Biochemist: This site on the bacterial DNA-binding protein HU mixes greasy side chains with charges and hydroxyl groups. How does a small helical binder cover the former without stranding the latter away from water?

The target is: MNKAEIITAIADELMLTKRSVEEIINLFCDTVIETLAKGEEVKLTGFGTFQTRERKERRGVSPQTGAEIVIPSGRTIVFKPSKLLKEKVQ

The starting minibinder, of 81 residues, is: MSNAEIEAEQARALKEAARLVVRLLAGPDPEAEREMDEVRRRFLEVLAHAGDNPTDEQLHQAEVMRGLYIIAKRTAKALSQ

In silico complex, binder last:
Amino acid sequence: MNKAEIITAIADELMLTKRSVEEIINLFCDTVIETLAKGEEVKLTGFGTFQTRERKERRGVSPQTGAEIVIPSGRTIVFKPSKLLKEKVQ
Amino acid sequence: MSNAEIEAEQARALKEAARLVVRLLAGPDPEAEREMDEVRRRFLEVLAHAGDNPTDEQLHQAEVMRGLYIIAKRTAKALSQ
Repeated sequence: MNKAEIITAIADELMLTKRSVEEIINLFCDTVIETLAKGEEVKLTGFGTFQTRERKERRGVSPQTGAEIVIPSGRTIVFKPSKLLKEKVQ
Repeated sequence: MSNAEIEAEQARALKEAARLVVRLLAGPDPEAEREMDEVRRRFLEVLAHAGDNPTDEQLHQAEVMRGLYIIAKRTAKALSQ
């Protein structure tokens, strides 16, 4: 199921236009992005939690050159499913 | 109010409404419910300045606010059970 199919299903369920549903989805996604960018998590009760995790800077070796390289620090995005979601998917 | 001013106020209200929906999805939040009602009320007051001649964009934004409001109310009801 792709984004367009999800939009159609929601539009039919709520009796809204596809254009309006697409904007609602975009507003939701933008809110999630902005919240995670602040370092805050997004909890969806009964579904799961989006959060960021910090990846520490570390040193490695280039497999191509053998030289020491620095792997810079960064953030990754993690989704933690709720118990209910895990149970329903089983 | 000009059409541009109405549409700018509507866009700000839609962003606020989306933030309130995300807050409500995290759990019961009676303050967020009251804020959502207030945001919707202000949105409709701003739209009223268009009188008999709202633009297509203003009508679209009104439908988006209606959808966000429905989602907020359904979320709050589900969490109250």

Structural biologist: Every structure and binding outcome here comes from a prediction, not a measurement. At the start, the binder's first helix lies against target L27, F28, T31, L44 and T45. Its third helix runs along target L16, T17, R19, S20, E23 and I24, and also reaches T45.

Biochemist: What do L68→F and A72→F do together in binder helix 3?

Structural biologist: The modelled interaction gets stronger, and this design becomes the running best. Binder L68 touches target I24, whereas F68 spans I24 and L27, plausibly because a ring covers more of that hydrophobic patch. Binder I71 gains contact with target L14, while binder E63 loses its hydrogen bond to target S20. F72 finds no steady partner, but this pair alone cannot assign the credit.

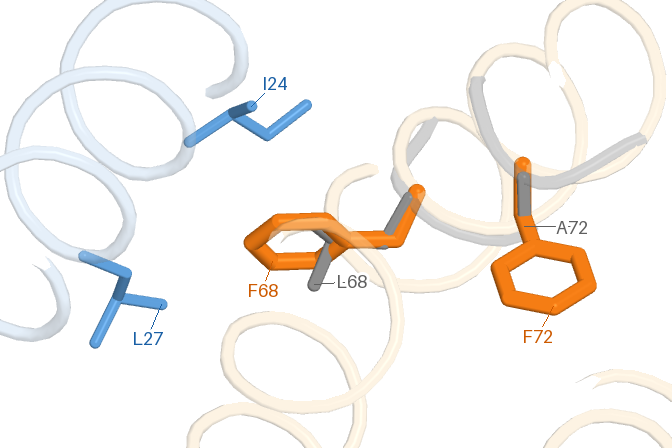
L68→F and A72→F with target I24 and L27, showing old side chains in gray, new ones in orange and target residues in blue. Each close-up shows one of several predicted models, with close polar atoms joined by dashes; the description keeps to bonds found in a majority of the models.

Biochemist: On that background, what about binder L14→F and V64→F?

Structural biologist: The pair is computed to be strongly unfavorable. In the running best, binder L14 in helix 1 grazes target E23 and L27, and V64 in helix 3 sits against target S20 and E23. With both rings, the binder cannot be placed reliably. Crowding is plausible, though either edit could be responsible.

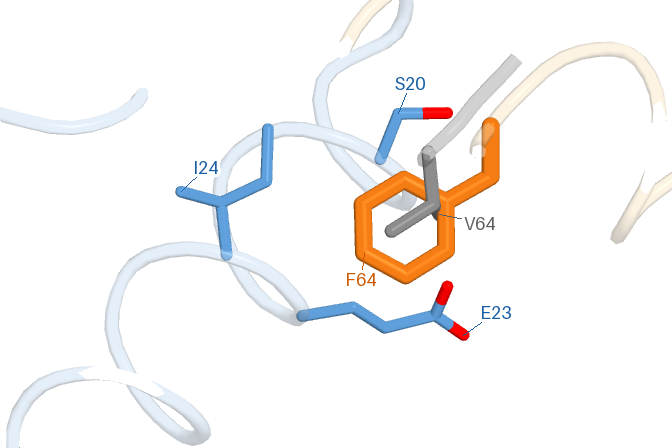
V64→F with target S20, E23 and I24.

Biochemist: And A18→Y in binder helix 1?

Structural biologist: The modelled interaction gets weaker. Tyrosine keeps alanine's contact with target L27 and adds a hydrogen bond to T31. However, despite some new contacts elsewhere, binder V22 loses target F28 and T31, and binder E63 comes off target L16. The larger side chain may disturb neighboring packing more than its hydrogen bond repays.

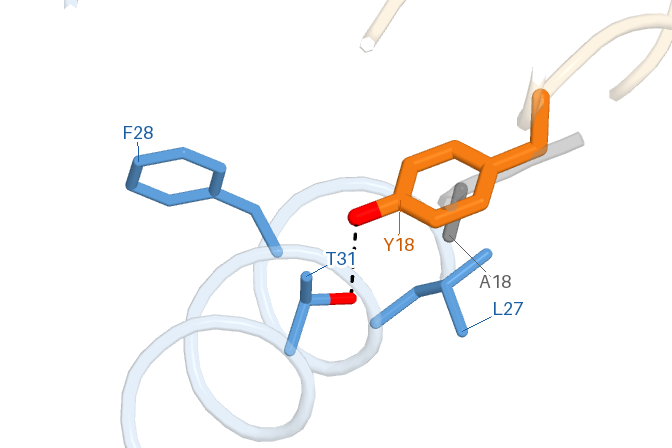
A18→Y beside target L27, F28 and T31.

Biochemist: How does G67→H fare in helix 3?

Structural biologist: It makes the modelled interaction much weaker. Binder G67 only brushes target L16 and I24, and with histidine no dependable arrangement emerges. I suspect the helix passes too close to the target here to fit a ring.

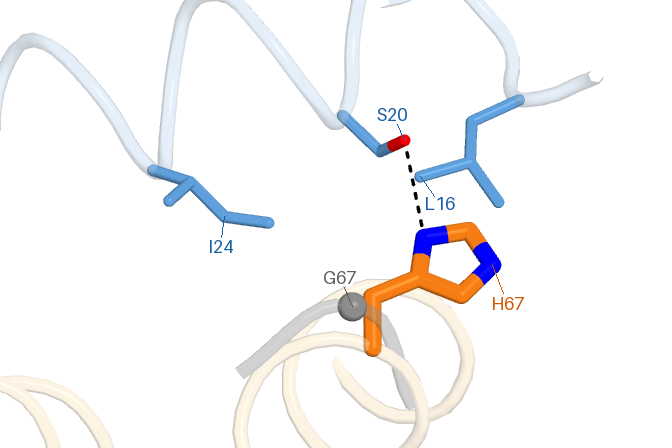
G67→H with target L16, S20 and I24.

Biochemist: What happens with binder I70→L?

Structural biologist: That is computed to be unfavorable. Isoleucine, in helix 3, lightly touches target L14, while leucine has no steady contact, although binder E63 regains its hydrogen bond to target S20. Such small changes do not really explain the result.

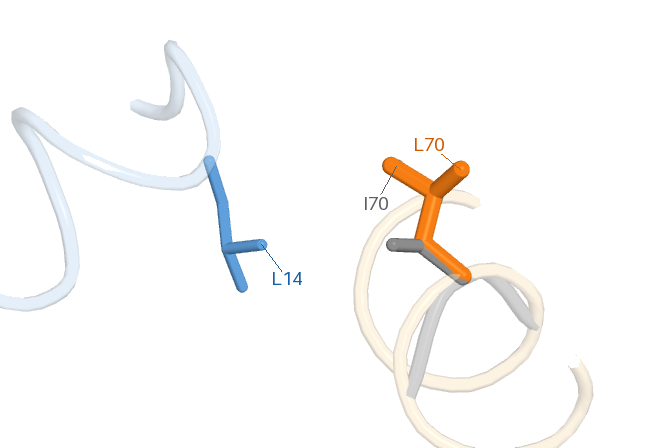
I70→L near target L14.

Biochemist: Suppose the binder takes F68→L, keeping F72?

Structural biologist: The modelled interaction weakens, so F68 stays. Leucine holds on to target I24 but no longer reaches L27. This design isolates position 68, supporting the idea that the ring helps by bridging both hydrophobic residues.

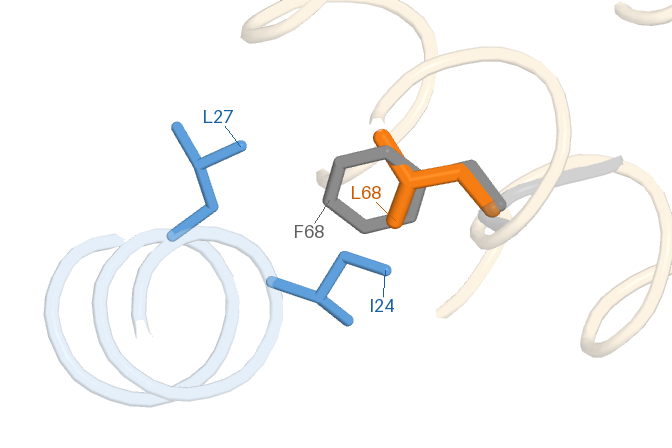
F68→L with target I24 and L27.

Biochemist: What does reversing a binder charge with E57→K do?

Structural biologist: The modelled interaction is essentially unchanged, and the running best keeps E57. This helix 3 glutamate forms a salt bridge with target R19, while lysine has no steady partner. Binder E63 also loses contact with target L16. The bridge seems to contribute little, as is common when water competes for both charges.

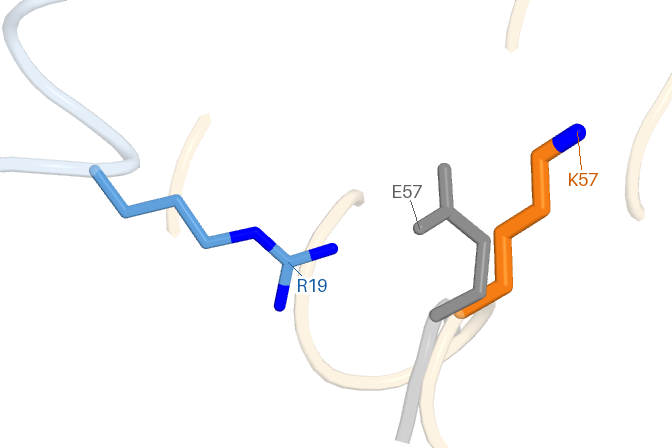
E57→K beside target R19.

Biochemist: And R74→F, farther along that helix?

Structural biologist: This one is computed to be highly unfavorable. Binder R74 just reaches target E13 and L14, and phenylalanine engages neither. Binder L79 also leaves target T45, though binder E63 gains a hydrogen bond to target S20. The effect is large for such faint contacts, so perhaps arginine's attraction to E13 matters more than they suggest.

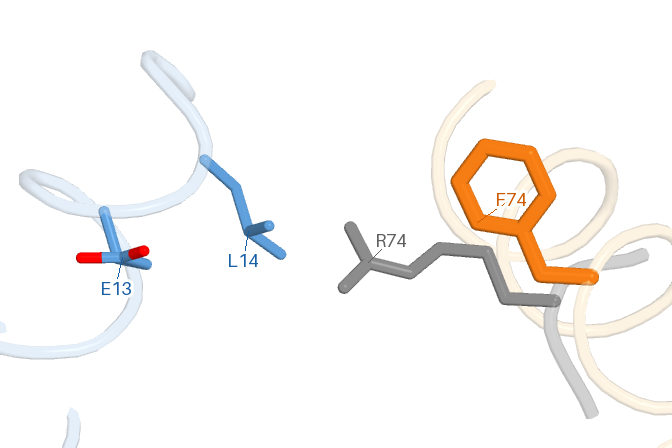
R74→F with target E13 and L14.

Biochemist: What about binder E57→D with R74→V?

Structural biologist: The modelled interaction gets far weaker. Aspartate preserves the salt bridge to target R19, but valine loses arginine's light contacts. Binder I71 leaves target L14, and binder E63 loses its hydrogen bond to the target T17 backbone. New hydrogen bonds to target R19 and S20 apparently do not compensate. Given the previous design, losing R74 is the likelier cause, though the edits are not separated.

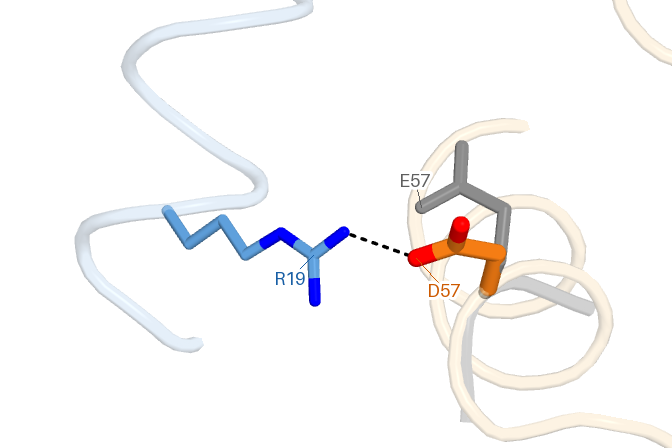
E57→D with target R19.

Biochemist: In binder helix 1, what does L25→A do?

Structural biologist: It is computed to be favorable, and joins F68 and F72 in the running best. Leucine there rests against target F28 and L44. Alanine gives up F28 but keeps L44 and the hydrogen bonds from its own backbone to target T45. Lost contact does not explain a gain, but a smaller side chain may let the backbone settle more comfortably beside the target's strand.

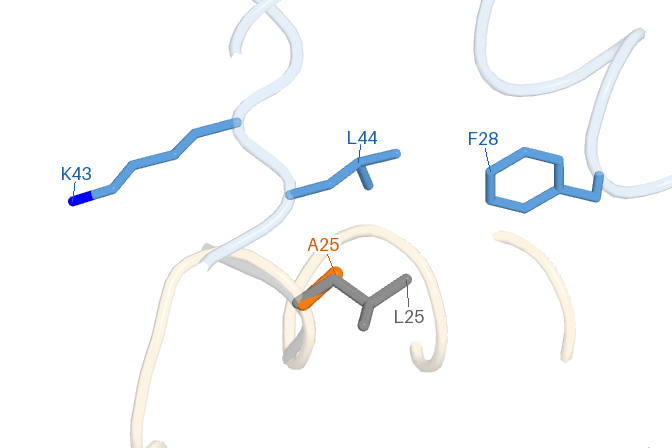
L25→A with target F28, K43 and L44.

Biochemist: How about L79→R, near the binder's C-terminus?

Structural biologist: The modelled interaction becomes weaker. Leucine nestles against target T45, which arginine only skims. A branched hydrocarbon probably suits threonine's methyl group better than a long, charged side chain does.

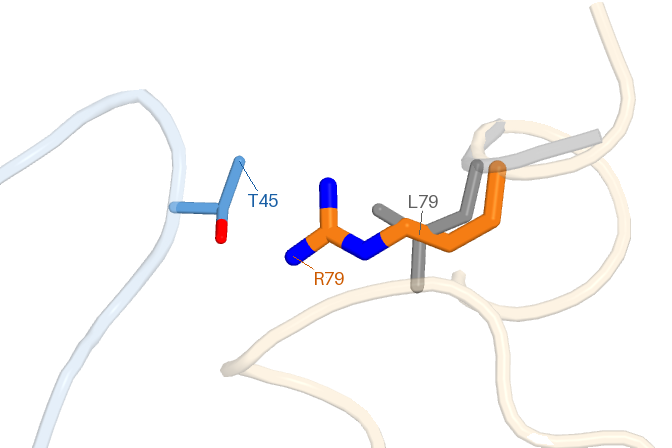
L79→R beside target T45.

Biochemist: What comes of binder H60→K with R74→H?

Structural biologist: Together they are computed to be very unfavorable. In the running best, H60 in helix 3 lies against target R19, S20 and E23 and hydrogen-bonds to E23; lysine retains only R19. R74 now has a salt bridge to target E13 and contact with L14, and histidine keeps neither. Binder E57 loses its salt bridge too, and binder E63 and R66 lose hydrogen bonds to the target backbone at T17 and M15. The polar network appears to loosen, but neither edit can be singled out.

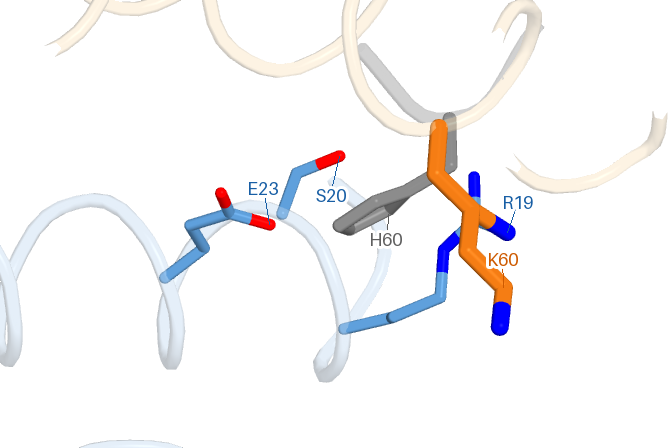
H60→K with target R19, S20 and E23.

Biochemist: And binder G67→V with F68→Y?

Structural biologist: The modelled interaction gets much weaker. Beforehand, G67 skirts target L16 and I24 while F68 covers I24 and L27; afterward, there is no trustworthy placement. Valine may crowd the spot as histidine seems to, or tyrosine may push a hydroxyl into a greasy patch.

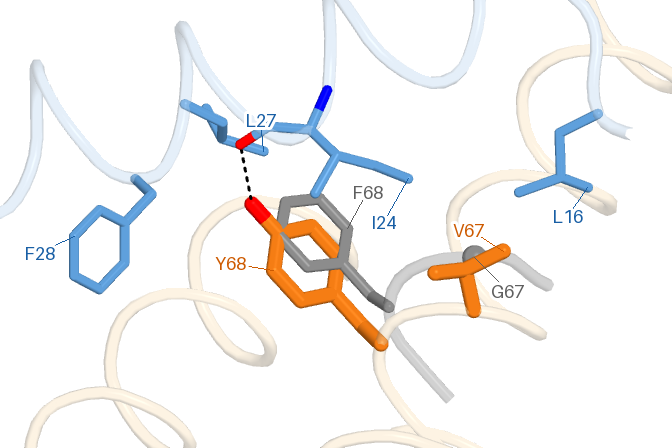
F68→Y and G67→V with target L16, I24, L27 and F28.

Biochemist: What if the binder takes A25→R and E57→R?

Structural biologist: That design is computed to be strongly unfavorable. It has no reliable pose to compare with A25's contacts at target L44 and T45 or E57's bridge to target R19. Since position 57 tolerates lysine, I suspect the bulky, charged arginine at 25, though that is an inference.

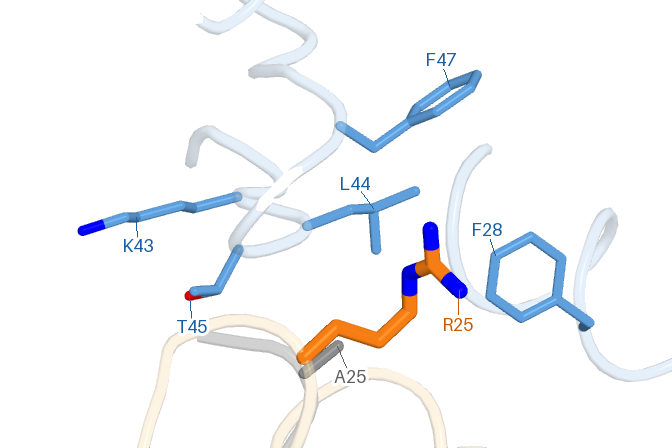
A25→R laid onto the earlier design's pose, with target F28, K43, L44, T45 and F47.

Biochemist: What about D37→E in binder helix 2?

Structural biologist: It is computed to be about neutral and is not carried forward. Neither residue makes steady contact with the target, and the charge is the same, so there is little apparent reason for a change.

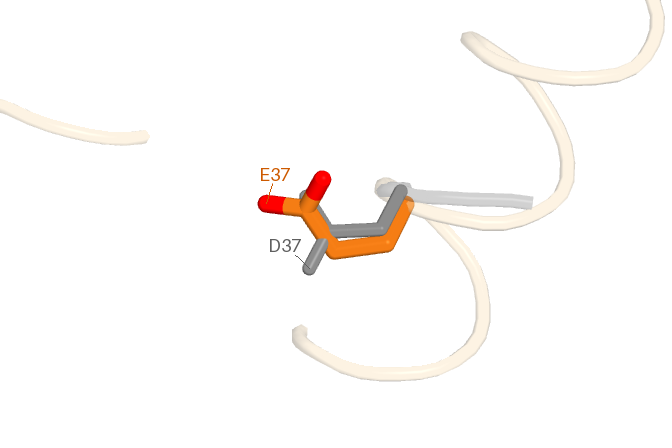
D37→E, with no target residue close enough to draw.

Biochemist: And binder E63→R with R74→F?

Structural biologist: The modelled interaction weakens sharply. E63, in helix 3, fits against target L16, T17 and S20 and hydrogen-bonds to the T17 backbone, whereas arginine only grazes them. F74 loses target E13 and L14. Binder R66 and L79 lose target M15 and T45 respectively, while binder A26 gains target K43. R74→F alone is already costly in the predictions, so the share due to E63→R is unclear.

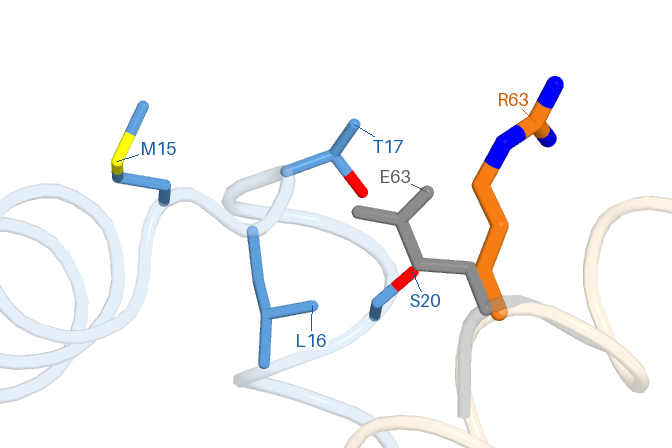
E63→R with target M15, L16, T17 and S20.

Biochemist: Which design comes out best overall?

Structural biologist: The one carrying L25→A, L68→F and A72→F. Its modelled interaction is much stronger than the starting design's, and its interface is predicted with confidence.

Its sequence is: MSNAEIEAEQARALKEAARLVVRLAAGPDPEAEREMDEVRRRFLEVLAHAGDNPTDEQLHQAEVMRGFYIIFKRTAKALSQ

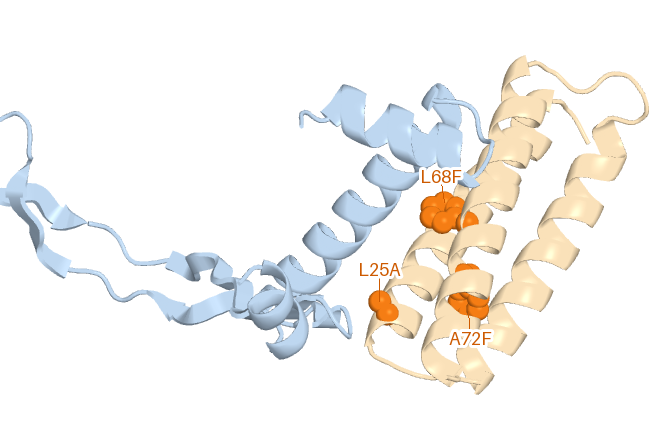
The final complex, with the target in pale blue, the binder in pale orange and side chains that differ from the start as orange spheres.

Biochemist: So what does this target want from a binder?

Structural biologist: The predictions favor hydrophobic side chains sized to their place. That means phenylalanine at binder position 68 across target I24 and L27, leucine at 79 against target T45, and alanine at 18 and 25, with the backbone at 25 and 26 hydrogen-bonding to target T45 and K43. Binder V22, V64 and I71 complete the packing, while F72 has no demonstrated role.

Among polar residues, the clearest preference is for binder R74 near target E13 and L14. Binder H60 and E63 supply hydrogen bonds to target E23 and T17, though their importance rests on paired edits, and binder E57's salt bridge looks dispensable. The predictions argue against replacing R74, putting arginine at 79, or adding bulk at 18, 25 or the glycine at 67, and possibly at 64.